Side-chain substitutions in a nanobody designed against an ArsR-type helix-turn-helix domain

A binder at this site must cover nonpolar side chains interspersed with acidic and basic ones, while also accommodating the polar backbone of nearby loops. The target is an HTH arsR-type domain-containing protein from the TACK group of archaea, and the binder is a nanobody (VHH). All structures, and all gains, losses and ties described here, are computed rather than measured.

Target sequence: MSIQEVREKLKVYRALDNEIRLRILLTLSKESPLAFSDIVRRVGVEKGLLAYHIGVLKSVGLVECRYERHSSKLSKYWLTDKARKVLKELNLI

Starting nanobody sequence: QVQLVETGGGLVQPGGSLRLSCTASGFTSKPIIMTWYRQAPGKQRELVAVIITFIGLANYTDSVRGRFTISRDNTKNMVYLQMNSLKPEDTAVYYCNVIGNESWGQGTQVTVSS

A model of the two together, with the target as the first chain:
């Protein structure tokens, strides 16, 4: 494993080391995609805080967002293949 | 300075039991995901068990499922690995860690032989 690959893996692991981010990932592992409001309801945190943590997960490639052009409410979020692989490697799913 | 101290290893006959302990200190915030790994001579370090501390969810690699139990004392920042029905193939140095931590403790040797 190269030094660059180790650094990228550590970024992912540090993103996992947060209770809210873990709840988001585990929620999406059970049901993807979900709307932002569904994630808010299931994780149970304030919208701004959720948006921040989703942003962190997106930045390391663990969550994707797709905007649906017909409705401002229909951004959908799902667990990426990268996230499923990491969670399986750590036996978290 | 982060420190990981593993204890409880030893020599045991097949079918025996050992309880490993891990003290994790020097962290800025309480660790969320705690792990046990093991490394046999000439092999890569492999994940054995994981616990998500705030919900108590534990999981295991297939070779130890049903024989090993990971647990945590929430009041002491300690993680345990109860190892039952030990087999010679469980012989290894056992390491604990927390997710995202780059350093390792010295580990504790577990040797299973007749």
């Amino acid at each position: 494993m190269s030094i660059q690959e180790v650094r990228e893996k550590l970024k992912v692991y540090r993103a996992l080391d947060n209770e809210i981010r873990l709840r988001i990932l585990l929620t999406l592992s059970k049901e993807s995609p979900l709307a932002f409001s569904d994630i808010v309801r299931r994780v149970g945190v304030e919208k701004g805080l959720l948006a921040y943590h989703i942003g962190v997960l997106k930045s390391v490639g663990l969550v994707e967002c797709r905007y649906e052009r017909h409705s401002s409410k229909l951004s959908k979020y799902w667990l990426t293949d990268k996230a499923r692989k990491v969670l399986k490697e750590l036996n978290l799913i | 300075q982060v420190q990981l101290v593993e204890t409880g290893g030893g020599l045991v006959q097949p079918g025996g039991s050992l309880r490993l302990s891990c003290t994790a200190s020097g962290f800025t915030s309480k660790p969320i995901i705690m792990t046990w790994y093991r490394q046999a001579p000439g092999k890569q370090r492999e994940l054995v068990a994981v616990i998500i501390t705030f919900i108590g969810l534990a999981n295991y690699t297939d070779s130890v499922r049903g024989r090993f139990t990971i647990s945590r004392d929430n009041t002491k920042n300690m993680v345990y690995l109860q190892m039952n029905s030990l087999k010679p193939e469980d012989t290894a140095v056992y390491y604990c860690n927390v997710i995202g931590n780059e350093s390792w403790g010295q580990g504790t040797q577990v040797t299973v032989s007749s």

Residues are numbered sequentially along each chain, not by an antibody scheme. Every substitution is made in the nanobody, and each design is compared with the parent sequence, meaning the best one up to that point.

I99L alters a CDR3 isoleucine that rests against target Y13, D17 and L90. The design is inferior by the score, and the starting sequence remains the parent. No reliable binding arrangement is predicted. Leucine has the same volume but branches one carbon farther from the backbone, so shape probably matters here.

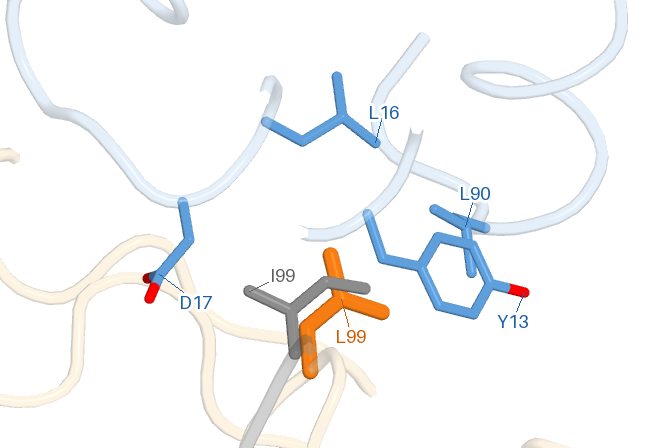
I99L with target Y13, L16, D17 and L90, showing the old side chain in gray, the new one in orange and target residues in blue. Here and below, any dashes link polar atoms that lie close in one sampled model; the discussion ignores those that don't recur across predictions.

I99F puts an aromatic ring in place of the same isoleucine, beside target Y13, D17 and L90. This design scores below the parent, and its placement on the target is uncertain. A rigid ring may be a poor match for a space that suits a compact, β-branched residue.

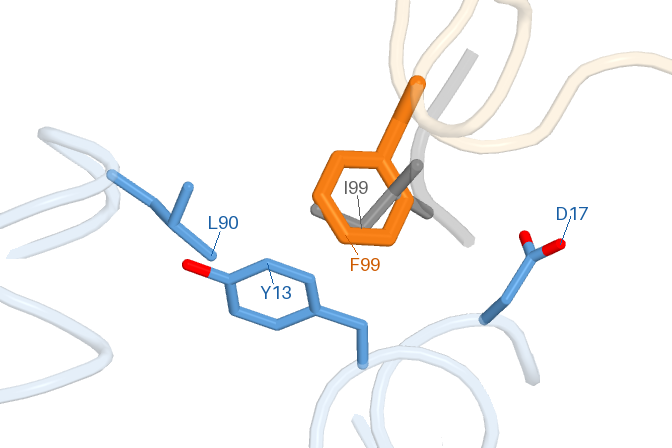
I99F with target Y13, D17 and L90.

N59Q lengthens a CDR2 asparagine that lies against target N91 and hydrogen-bonds to its backbone. The result is inferior by the score, with no well-defined complex. The extra methylene plausibly carries the amide past its partner.

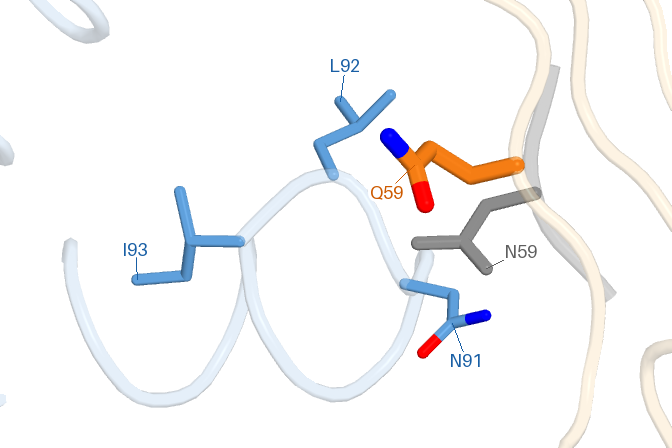
N59Q with target N91, L92 and I93.

F54L removes the CDR2 ring that covers target E19, L22 and R23. The score favors the parent, and the variant cannot be positioned with confidence. Leucine may offer too little flat surface to span target L22 and the aliphatic stems of the two charged residues.

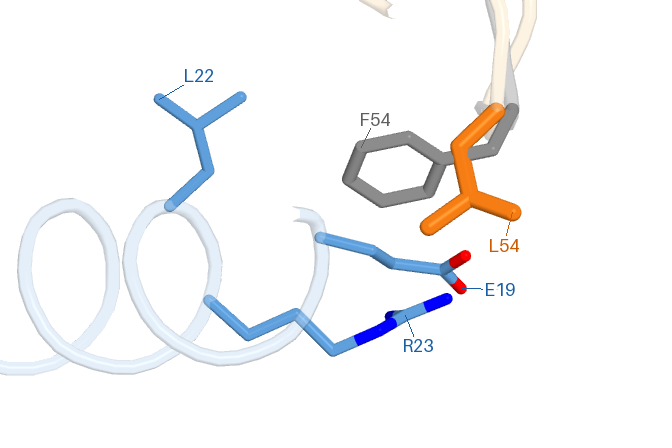
F54L, with the variant laid onto the earlier design's pose, beside target E19, L22 and R23.

I55L changes a CDR2 residue that only grazes target R23. This design is superior by the score and becomes the parent sequence. L55 brushes both R23 and L26 of the target, while elsewhere binder I33 gains contact with target L92 and binder I99 loses target D17. With such light direct contacts, the benefit may come from a small resettling of the interface.

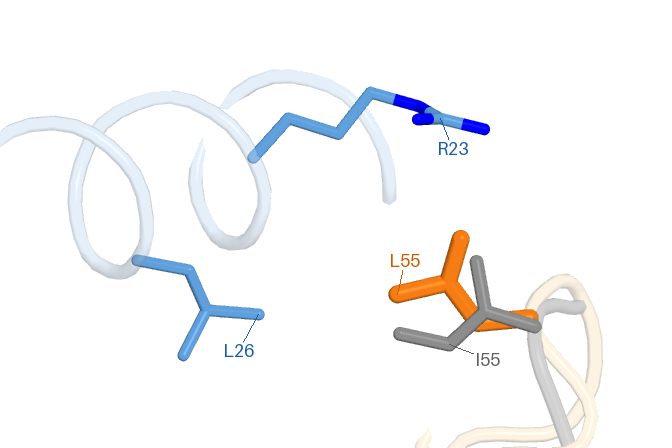
I55L with target R23 and L26.

I32L exchanges a CDR1 isoleucine, which lies against the target loop residues D17 and N18, for its isomer. The design is far inferior by the score and has no dependable predicted placement. Moving the branch outward may crowd the target loop.

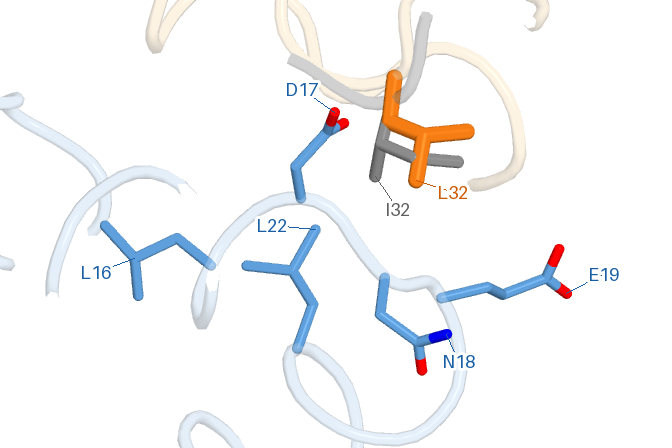
I32L with target L16, D17, N18, E19 and L22.

F54R introduces a positive charge where the ring meets target E19, L22 and R23. It scores far below the parent, and the model of the complex is unreliable. Although arginine could in principle pair with target E19, it would also approach target R23 and give up the ring's nonpolar face.

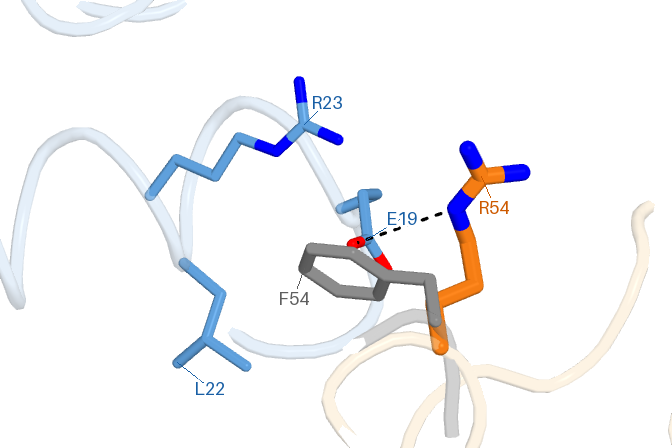
F54R with target E19, L22 and R23.

I99L is next made in the parent carrying L55, where the isoleucine contacts target Y13, L16 and L90. The design is inferior by a wide margin, again without a credible docked structure. The apparent preference for isoleucine's shape survives the change in its neighbors.

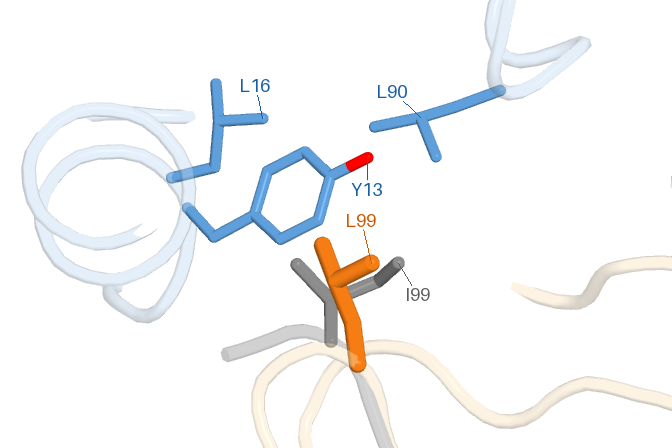
I99L with target Y13, L16 and L90.

F54L is likewise made in this parent, whose phenylalanine still covers target E19, L22 and R23. By the score it is far inferior, and no arrangement is predicted with confidence. The adjacent L55 evidently does not make up for the missing ring.

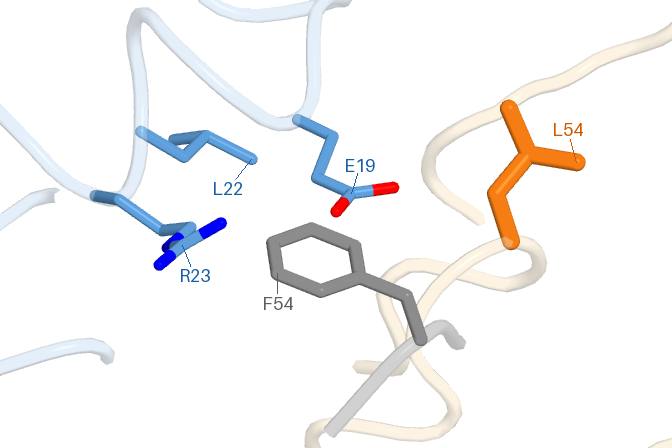
F54L with target E19, L22 and R23.

I33N places an amide at a CDR1 position that touches target L22 and L92. The score falls steeply, and the nanobody's position becomes uncertain. Leucine side chains offer an amide no hydrogen bonds, so trading a fitted hydrocarbon for a polar group is probably costly.

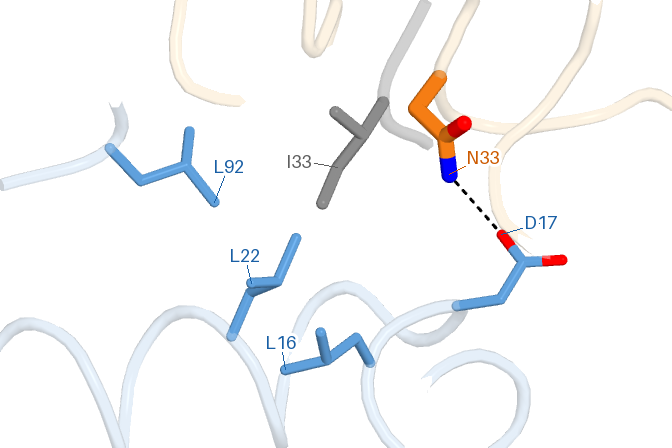
I33N with target L16, D17, L22 and L92.

I32M substitutes a flexible, unbranched chain for the isoleucine beside target D17 and N18. The parent is far superior by the score, and the variant yields no trustworthy complex. Like leucine, methionine puts bulk farther from the backbone, where there may be little room.

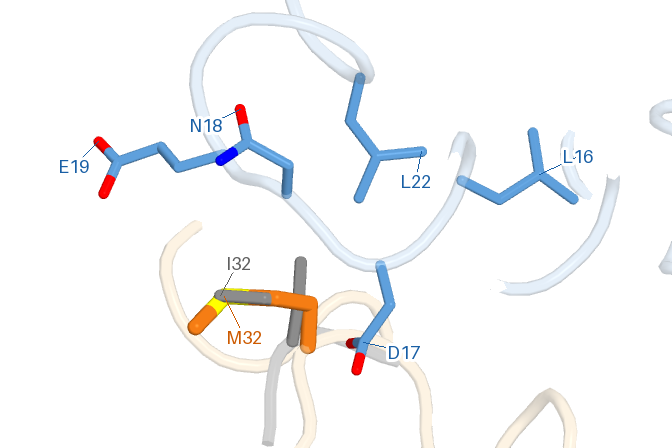
I32M with target L16, D17, N18, E19 and L22.

L57Y replaces a CDR2 leucine that has no consistent contact with the target. The design is far superior by the score and is carried forward as the parent. Y57 lies against target N91 and L92 and hydrogen-bonds to the backbone of both. Its greater reach and polar tip seem to let a previously idle position engage the target's C-terminal loop.

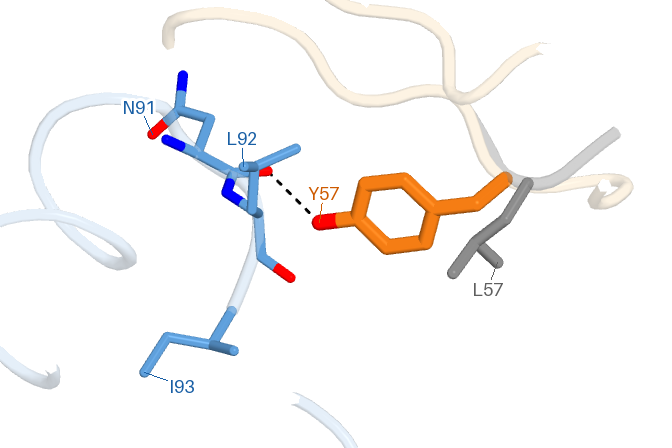
L57Y with target N91, L92 and I93.

E102S shortens a CDR3 glutamate that touches target L10 and forms a salt bridge with target R14. The score is essentially unchanged, and the parent is retained. S102 keeps the L10 contact, and the backbone of binder G100 gains a hydrogen bond to target R14. That bond may offset the lost ion pair, or the pair may contribute little.

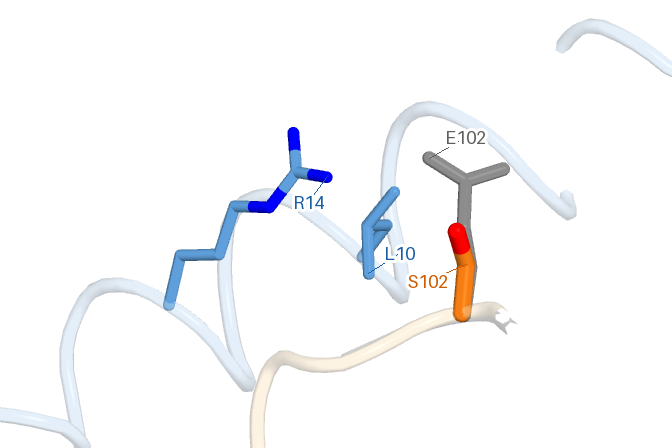
E102S with target L10 and R14.

I32S puts a small hydroxyl side chain in place of the isoleucine against target D17 and N18. This design is about level with the parent, which is kept. Serine stays against target D17, hydrogen-bonds to it through both side chain and backbone, and also bonds to the backbone of target L16. Binder I99 regains target D17. These contacts may repay the lost nonpolar surface, suggesting that the difficulty with leucine and methionine is one of reach.

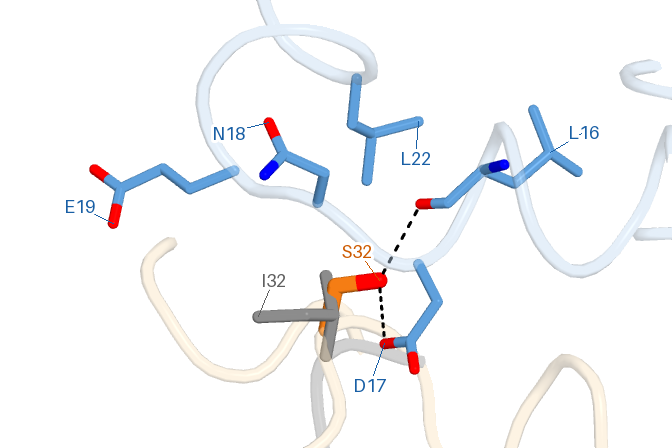
I32S with target L16, D17, N18, E19 and L22.

Y57R exchanges the tyrosine that contacts and hydrogen-bonds to target N91 and L92 for arginine. Superior by the score, this design becomes the parent sequence. R57 keeps a hydrogen bond to the backbone of target L92, gives up N91 and lies along target L26, while coming close to the like charge of target K30. The new packing may outweigh the repulsion, although the contacts do not fully explain the gain.

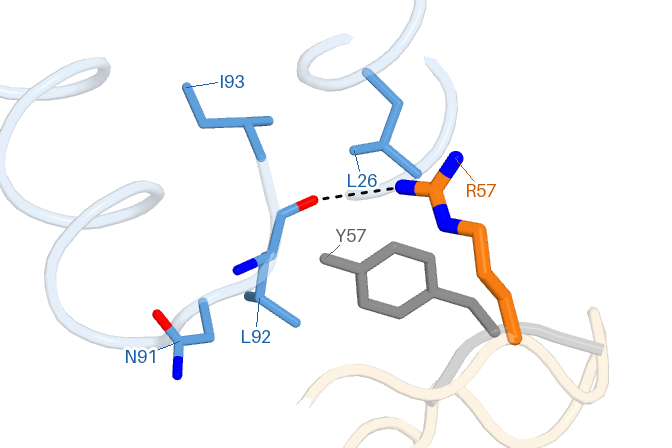
Y57R with target L26, N91, L92 and I93.

I33V trims one carbon from the isoleucine, which in this parent touches target L16, L22 and L92. The design is far inferior by the score. Of these three leucines V33 reaches only L92, although binder I99 picks up target D17. Together with I33N, this suggests that the position needs both nonpolar character and enough length to bridge the cluster.

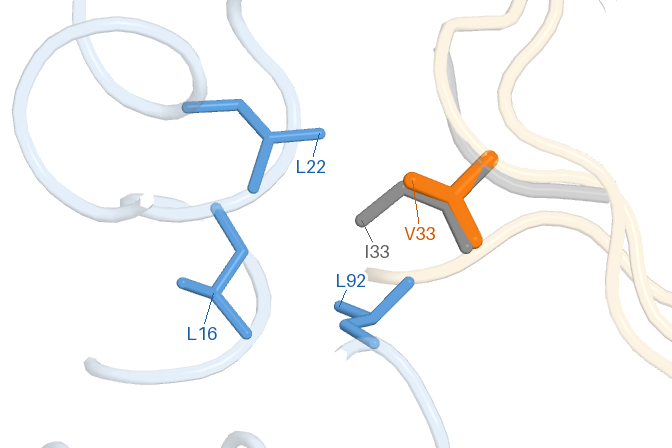
I33V with target L16, L22 and L92.

F54N sets a small amide where the ring covers target E19, L22 and R23. It falls far short of the parent's score, with no convincing model of the complex. Leucine, arginine and asparagine differ widely but all lack an aromatic face, which is the likely common cause.

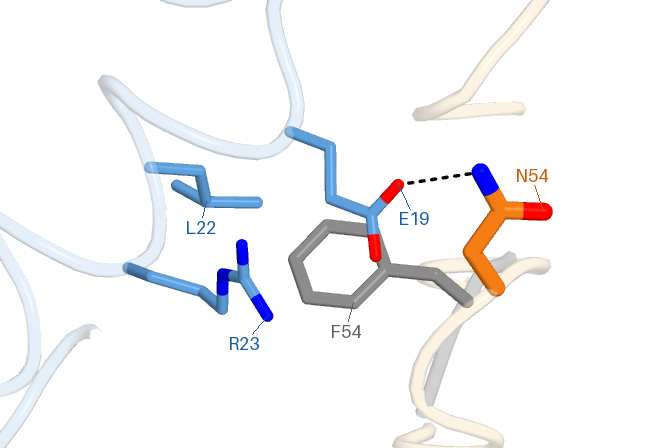
F54N with target E19, L22 and R23.

The best design overall carries I55L + L57R relative to the starting sequence, with position 57 reached by way of tyrosine. It is far superior to the start by the score, and its interface is predicted with confidence.

Final nanobody sequence: QVQLVETGGGLVQPGGSLRLSCTASGFTSKPIIMTWYRQAPGKQRELVAVIITFLGRANYTDSVRGRFTISRDNTKNMVYLQMNSLKPEDTAVYYCNVIGNESWGQGTQVTVSS

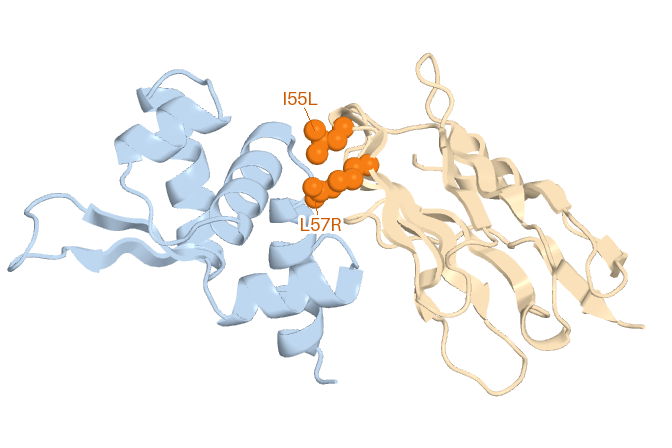
The whole final complex, with the target in pale blue, the nanobody in pale orange and the side chains that differ from the start as orange spheres.

For this target, the predictions favor a closely fitted nonpolar core. Binder I33 bridges target L16, L22 and L92, binder I99 meets target Y13, L16 and L90, and the ring of binder F54 covers target E19, L22 and R23. Binder L47, V50 and I52 add contacts across target L22 and L90 to L92, but their preferences are untested.

Around that core, the predictions favor side chains that can hydrogen-bond to the target's C-terminal backbone: asparagine at binder position 59, and a long residue with a polar tip at 57, where arginine is preferred to tyrosine and tyrosine to leucine. Leucine is preferred to isoleucine at binder position 55. Binder position 32 accepts isoleucine or serine, and 102 accepts glutamate or serine, so the salt bridge to target R14 appears dispensable. The changes to avoid, on these predictions, are a shorter or polar residue at binder position 33, loss of the ring at 54, a longer amide at 59, leucine or methionine at 32, and leucine or phenylalanine at 99.